Client: The target is a DUF3892 domain-containing protein from Burkholderiaceae: MNQFEVNCIVLSENGRQHEHITHIGNSTNKWCLPRAEVVLRLESKAEAFYTVDAQTGARAYIGVVRIAGREPYLRTYADGKWNDNLLAMGICGQECRVL

The starting nanobody, numbered sequentially along its chain, is: QVQLVESGGGLVQAGGSLRLSCAASGITFSSYTMAWYRQDPGKQRALVARIYTGGATEYDDSVKGRFTISRDNAKNTVHLQMNSLKPEDTAVYYCNAYIYRNGANYWGQGTQVTVSS

In silico complex, binder last:
Amino acid sequence: MNQFEVNCIVLSENGRQHEHITHIGNSTNKWCLPRAEVVLRLESKAEAFYTVDAQTGARAYIGVVRIAGREPYLRTYADGKWNDNLLAMGICGQECRVL
Amino acid sequence: QVQLVESGGGLVQAGGSLRLSCAASGITFSSYTMAWYRQDPGKQRALVARIYTGGATEYDDSVKGRFTISRDNAKNTVHLQMNSLKPEDTAVYYCNAYIYRNGANYWGQGTQVTVSS
């Protein structure tokens, strides 16, 4: 299974909540992907995306949150709980290389 | 201004060793995740080794057991000890400093490592 480190996000102009994350990416490796593509790749079970703890390197994996009647959104998951790691990330630059 | 300056590259025979050093200035060094990347001609840079602010390390599978990353927060340096070198280790090696909190990302100029058979 291919696993990709995420260290940046893109937010819509509507706010800074998980639902407003339109892209995730990696500014060091210079890629970003739109949310819909990430959802497809995650739900295929062939790929995984994760954030790391800057002190320890510990991974928190990104999952898809689905609520009936709403667009799916992305959030990190660790130790049996959703968390806010994605919202703490910097904003992606012009990283346009497809994974 | 932020500067990362690599040194220690060069030409070495297969089976030999090199020690790469990276001196950092203009950052709060202990707050940065430090790494070494390599670049082959026409390819994207690839992670070789990383050391987190807490001291944990991560290595590409091709270098495990042969390369060791270390950092000295008092001297603002990161090192890559490269042992048992192979011709396929030939590349330009770049020092990288990254801080997850705000996404700041800095690169050195690179140092050439050439391993001859």

Consultant: Every structure and outcome here is a prediction, and none rests on a binding measurement.

Client: The first step is I99N, in the binder's CDR3. What happens?

Consultant: The modelled interface improves, so N99 joins the parent, the best design so far. Neither side chain touches the target consistently. Elsewhere, binder Y98 settles against target T28, while binder Y37 and N105 lose contacts with T28 and binder E58 loses its salt bridge to target R59. These shifts do not clearly explain the gain.

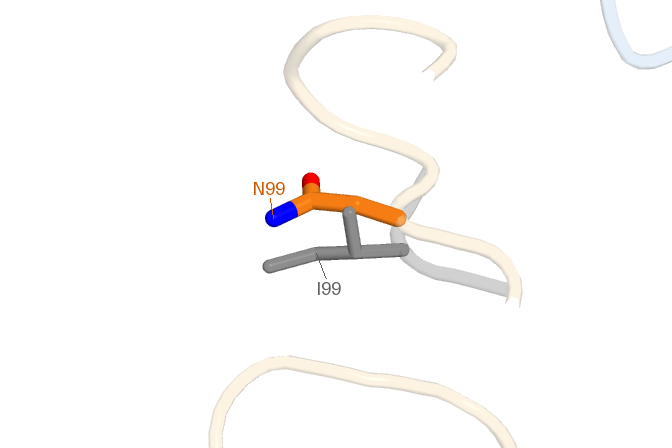
I99N, with the old side chain gray and the new one orange; target residues, blue in close-ups, are too distant to appear. Only one of the repeated predictions is pictured each time, with dashes for its possible hydrogen bonds; only those that persist from model to model count as bonds in the text.

Client: What about G54L with A56L, in CDR2?

Consultant: The pair ranks far lower. In the parent, binder G54 makes a backbone hydrogen bond with target Q55, and binder A56 rests on target T56. The variant has no reliable placement. Leucines may crowd this close approach, though either could be responsible.

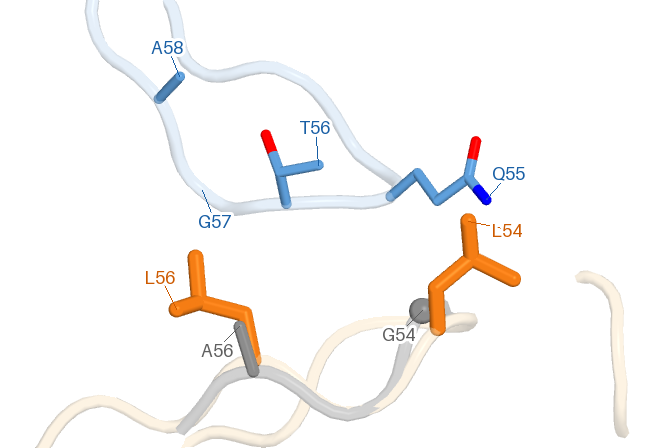
G54L and A56L laid onto the parent's pose, beside target Q55, T56, G57 and A58.

Client: And Y100F with R101P, in CDR3?

Consultant: The modelled interface deteriorates sharply, leaving no convincing pose. Binder Y100 hydrogen-bonds to target E5 and lies against N7, V52 and A54, whereas binder R101 only grazes target A88. Phenylalanine removes the hydroxyl and proline restricts the backbone, so either could hurt.

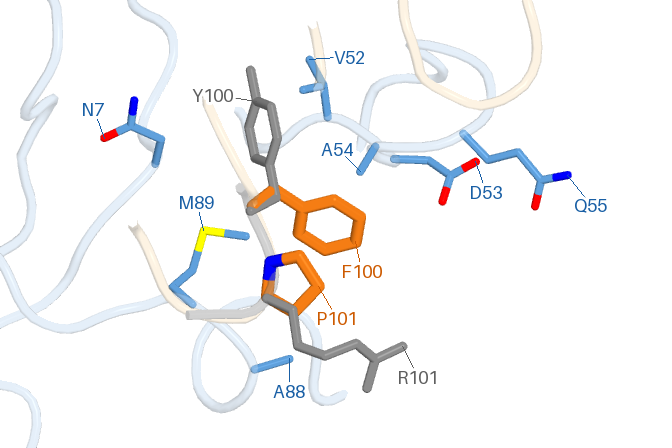
Y100F and R101P on the parent's pose, near target N7, V52, A54 and A88.

Client: How does N102T fare, further along that loop?

Consultant: It ranks much lower than the parent. Binder N102 merely brushes target G90, yet the variant cannot be placed with confidence. So faint a contact does not account for the drop.

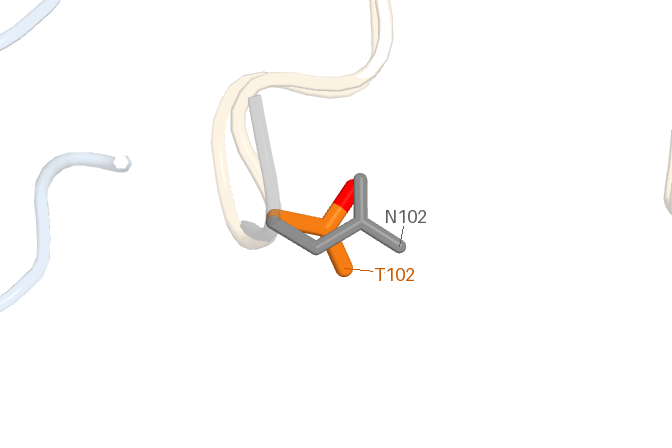
N102T on the parent's pose, with no target residue close enough to draw.

Client: What comes of T33V in CDR1 together with T53R in CDR2?

Consultant: This design ranks higher, and both substitutions are carried forward. Binder V33 packs against target A54, which T33 hardly reaches. Binder R53 keeps the backbone-to-backbone bond with A54, gives up threonine's additional bond to it, lies along target A54 and Q55, and hydrogen-bonds to Q55. Binder Y98 also gains packing with target S27, while binder A56 leaves target T56. Better nonpolar cover of the alanine and arginine's longer reach may both help, but this step cannot separate them.

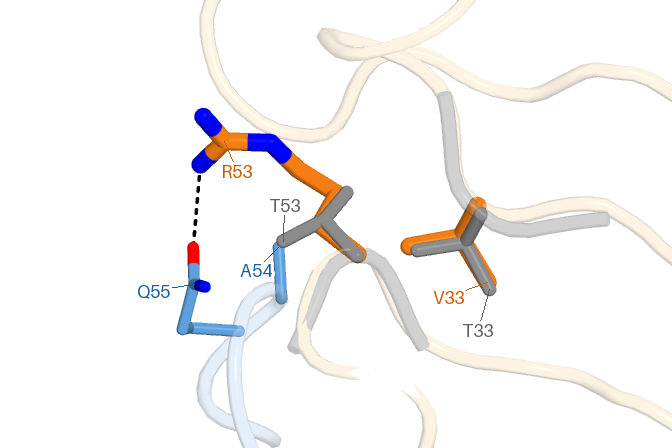
T33V and T53R with target A54 and Q55.

Client: Suppose CDR3 takes Y98Q and R101L.

Consultant: That ranks far lower. In the parent, binder Y98 hydrogen-bonds to the backbone and side chain of target N7 and covers N7, S27 and T28, while binder R101 skims target A88, M89 and G90. The variant docks differently, with Q98 against target R97 and bonded to the backbone of target V98, and the L101 backbone bonded to R97. Losing the ring may remove an anchor for the original pose, though L101 could contribute.

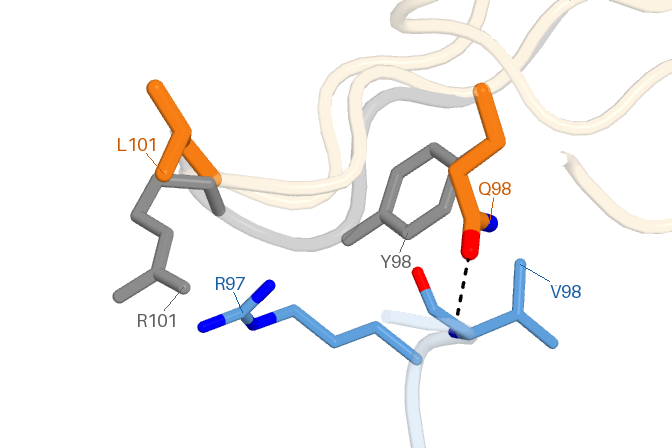
Y98Q and R101L by target R97 and V98, with the parent laid onto the new pose.

Client: What does G54T in CDR2 do alongside Y100F in CDR3?

Consultant: The modelled interface deteriorates badly, and the pose becomes uncertain. Threonine adds a branched side chain where binder G54 meets the backbone of target Q55, and F100 lacks the hydroxyl for target E5. Both are plausible causes.

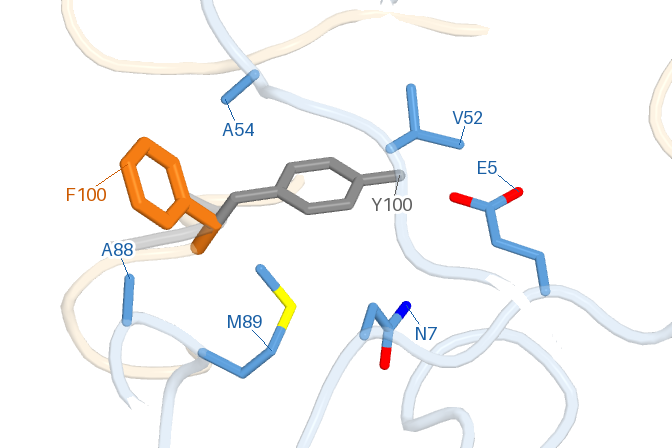
Y100F among target E5, N7, V52, A54, A88 and M89.

Client: And Y98R by itself?

Consultant: It ranks far below the parent. Binder R98 keeps the hydrogen bonds to target N7 and adds one to S27, but no longer packs against S27 or T28. Binder Y37 trades its bond to T28 for packing, and binder N105 loses its bond to the S27 backbone, although binder E58 regains target R59. Polar contacts apparently cannot replace the broad face of the tyrosine ring.

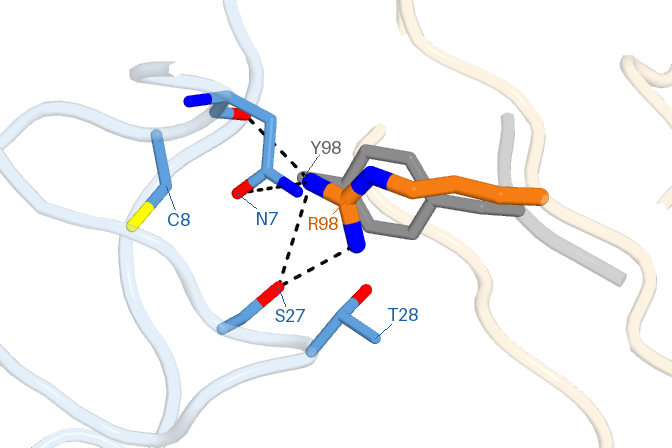
Y98R beside target N7, C8, S27 and T28.

Client: How about Y100Q with N105R, both in CDR3?

Consultant: The result ranks far lower, with no dependable pose. Glutamine can hydrogen-bond but lacks the ring that binder Y100 lays over target N7, V52 and A54. Arginine may be too long to reproduce binder N105's bond to the backbone of target S27. Their separate costs are unknown.

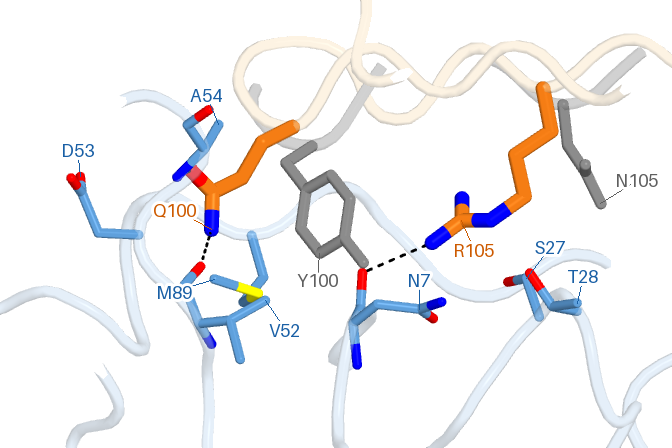
Y100Q and N105R near target N7, S27, T28, V52 and A54.

Client: What happens with Y52L in CDR2?

Consultant: The modelled interface deteriorates severely. Binder Y52 spreads over target V52, A54, T56 and G57, and with leucine no trustworthy arrangement emerges. These small residues seem to suit a flat ring better than a shorter, branched hydrophobic group.

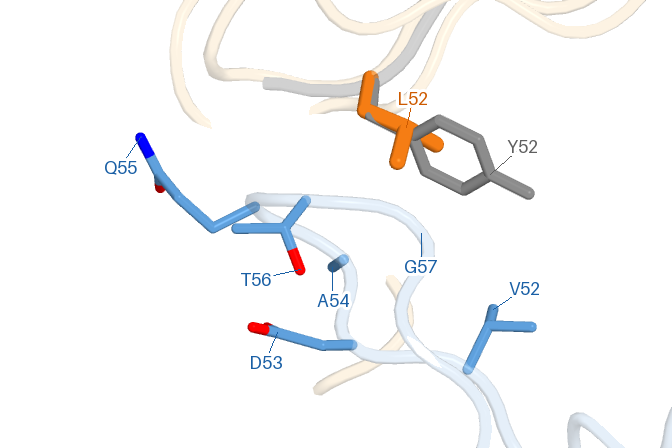
Y52L on the parent's pose, with target residues V52 through G57.

Client: And R50D, in the same loop?

Consultant: Much lower in rank. Binder R50 forms a salt bridge with target E5, whereas the aspartate variant finds no settled pose. Putting a short acidic side chain opposite a glutamate probably exchanges attraction for repulsion.

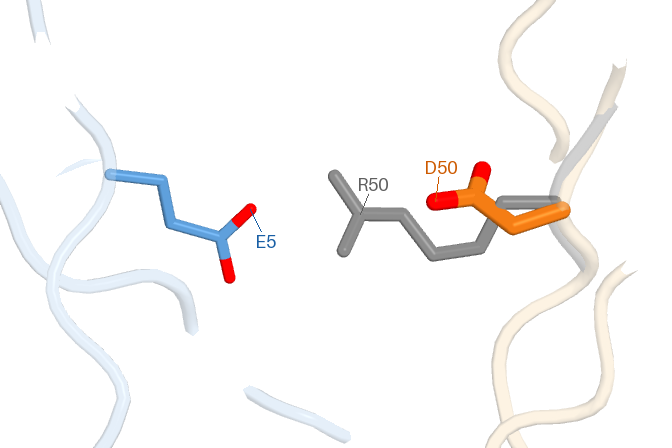
R50D on the parent's pose, with target E5.

Client: The next step combines N96I and R101L in CDR3.

Consultant: It ranks far lower. Both positions stay at the fringe, binder 96 near target T28 and binder 101 near target A88 and G90. However, binder Y98 loses its packing with target S27 and T28, binder Y37 swaps its T28 bond for packing, and binder R45 approaches the similarly charged target K30. The harm may be indirect, and a restored bridge from binder E58 to target R59 does not offset it.

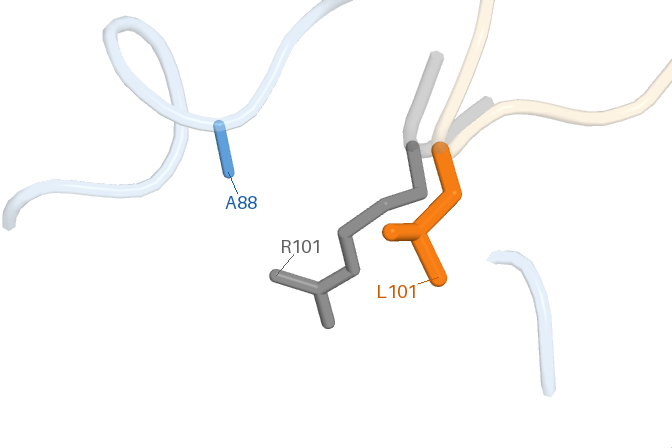
R101L with target A88.

Client: What about R53Y in CDR2?

Consultant: The modelled interface deteriorates greatly. Binder Y53 retains the backbone bond to target A54 and the packing along A54 and Q55, but arginine's hydrogen bond to Q55 disappears. That suggests the flexible chain and polar tip offer something that bulk alone does not.

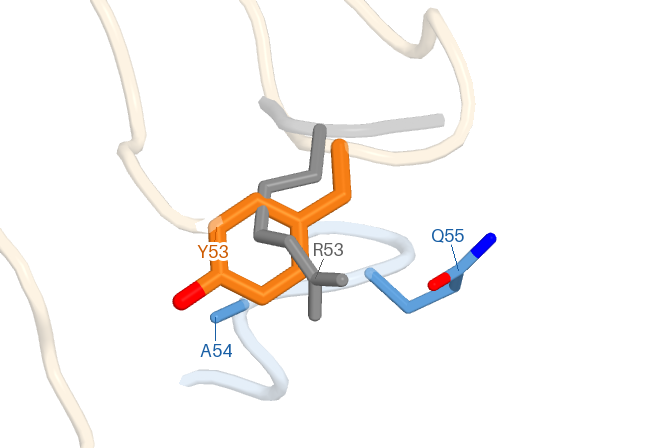
R53Y beside target A54 and Q55.

Client: How do Y98H and R101N fare in CDR3?

Consultant: Together they rank lower. Binder H98 still leans on target N7, but without tyrosine's hydrogen bonds or its reach to S27 and T28. Binder N101 remains as peripheral as arginine. Nearby, binder N105 moves its bond from target S27 to T28, and binder Y37 packs against T28 instead of bonding. The contacts point to the smaller ring, without isolating it.

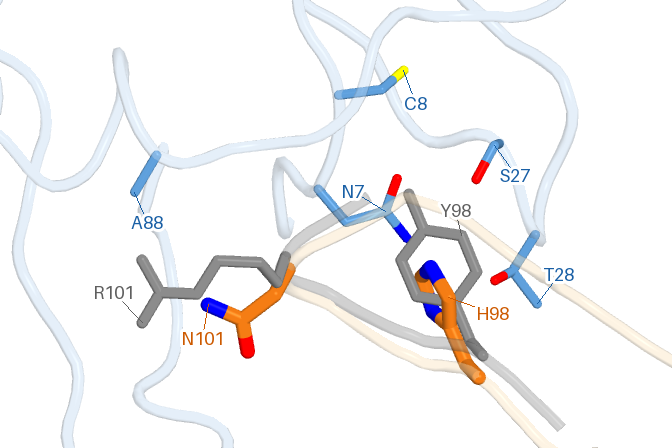
Y98H and R101N with target N7, C8, S27, T28 and A88.

Client: And G54E in CDR2 with N102A in CDR3?

Consultant: This pair ranks far lower and has no credible placement. Glutamate brings bulk and charge to binder G54's backbone contact with target Q55, while alanine replaces a residue that scarcely meets target G90. Glycine's loss is a reasonable suspect, but position 102 has also proved sensitive.

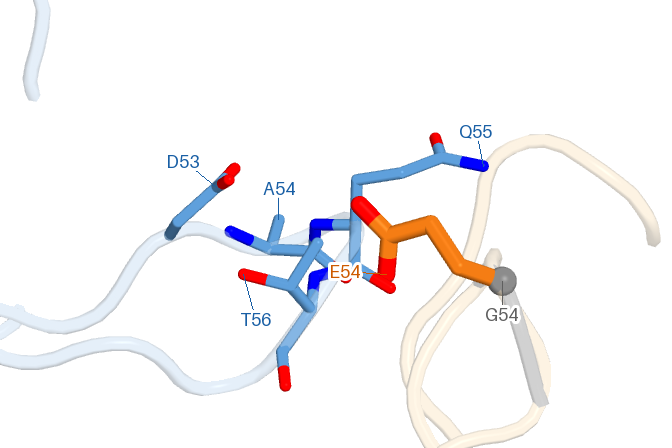
G54E on the parent's pose, near target D53, A54, Q55 and T56.

Client: What does Y98V do alone?

Consultant: The modelled interface deteriorates steeply, and the docking is unresolved. Valine has no polar group for target N7 and is probably too short to span N7, S27 and T28 as binder Y98 does.

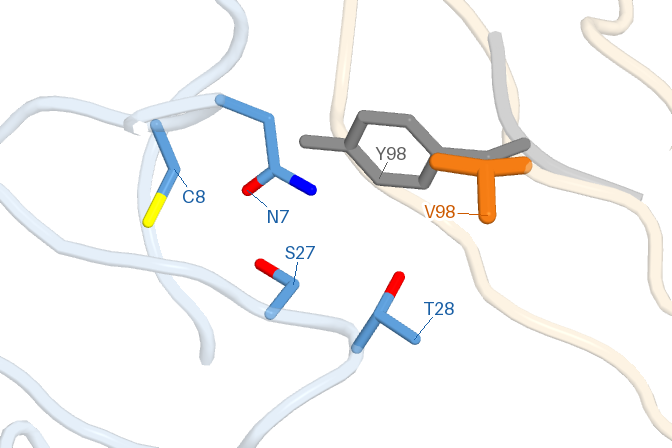
Y98V with target N7, C8, S27 and T28.

Client: What about Y52F in CDR2 combined with N102T in CDR3?

Consultant: The modelled interface improves, and this becomes the parent. Binder F52 covers target V52, A54, T56 and G57 just as tyrosine does, so the hydroxyl appears dispensable. Binder T102, like asparagine, only brushes target G90. Since N102T alone ranks far lower in an earlier parent, Y52F may supply the gain, or the effect of T102 may depend on its surroundings. The contacts do not settle it.

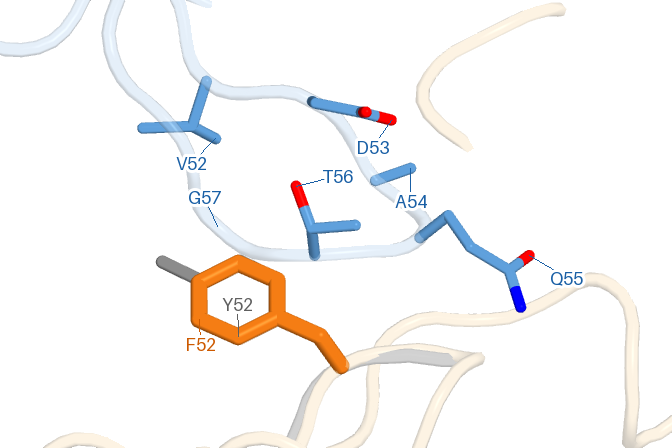
Y52F with target residues V52 through G57.

Client: And R50K in CDR2?

Consultant: Its rank is essentially unchanged, so the parent keeps R50. Binder K50 preserves the salt bridge to target E5. Binder Y37 gains packing with target T28 and a bond to N29, while binder E58 comes close to the likewise negative E5. Given R50D, positive charge seems to matter more than which residue supplies it.

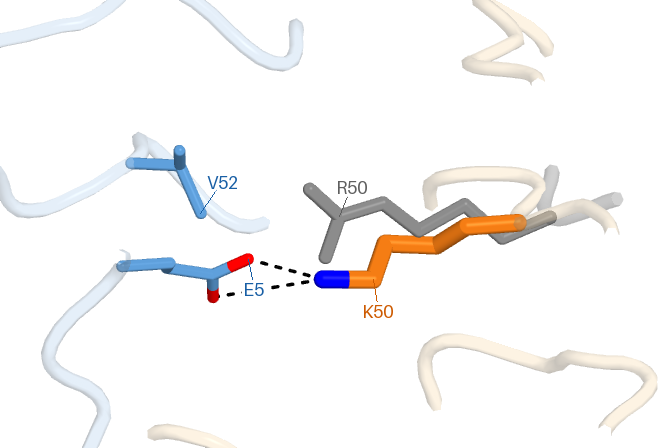
R50K with target E5 and V52.

Client: How does F52L in CDR2 fare with N105M in CDR3?

Consultant: It ranks far lower, with no well-defined pose. Leucine removes the ring over target V52, A54, T56 and G57, and methionine cannot reproduce asparagine's side-chain hydrogen bonding near target S27. This agrees with Y52L, though it leaves the cost of N105M unknown.

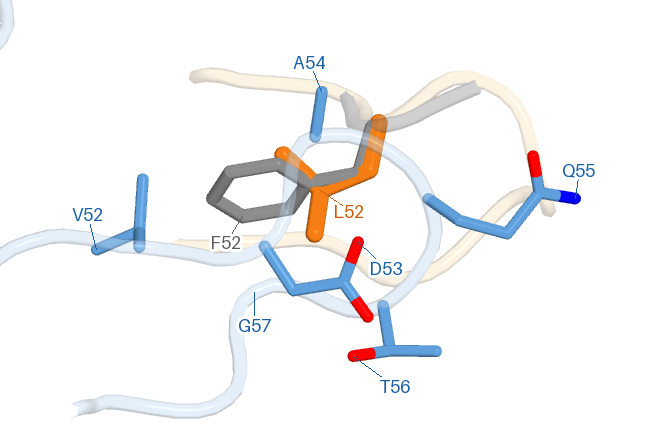
F52L on the parent's pose, with target residues V52 through G57.

Client: Which design comes out best overall?

Consultant: The one carrying T33V, Y52F, T53R, I99N and N102T. It ranks far higher than the start, and its interface is predicted with confidence. Its sequence is: QVQLVESGGGLVQAGGSLRLSCAASGITFSSYVMAWYRQDPGKQRALVARIFRGGATEYDDSVKGRFTISRDNAKNTVHLQMNSLKPEDTAVYYCNAYNYRTGANYWGQGTQVTVSS

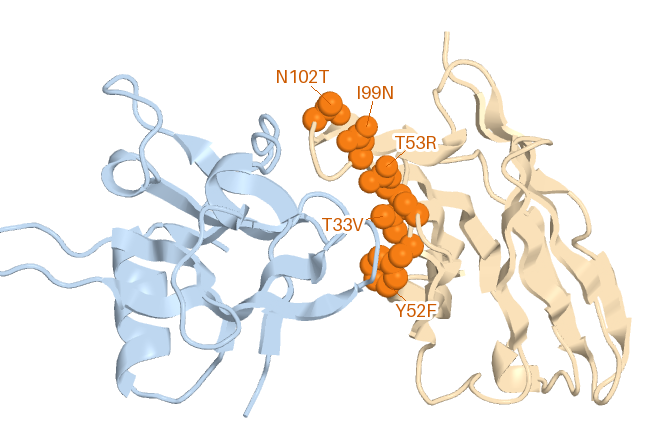
The final complex, with the target pale blue, the binder pale orange and the side chains that differ from the start as orange spheres.

Client: So what does this target want from a binder?

Consultant: The predictions favor aromatic rings over its small side chains, supported by polar contacts. In CDR3, that means binder Y98 across target N7, S27 and T28, and binder Y100 over target N7, V52 and A54 with a hydrogen bond to E5. Binder Y37, N105 and W107 complete the contacts around target S27 and T28.

In CDR2, they favor arginine or lysine at 50 facing target E5, phenylalanine or tyrosine at 52, and arginine at 53 reaching target Q55. The backbones of binder R53 and G54 pair with target A54 and Q55, while V33 from CDR1 adds a small hydrophobic contact with A54.

They argue against an acid at binder position 50, leucine at 52, tyrosine at 53 and replacing Y98. Keeping binder G54, Y100 and R101 is also prudent, although that evidence comes only from paired substitutions. Peripheral positions such as 99 and 102 can shift the predicted ranking with little direct contact, so they are best judged in the design that will carry them.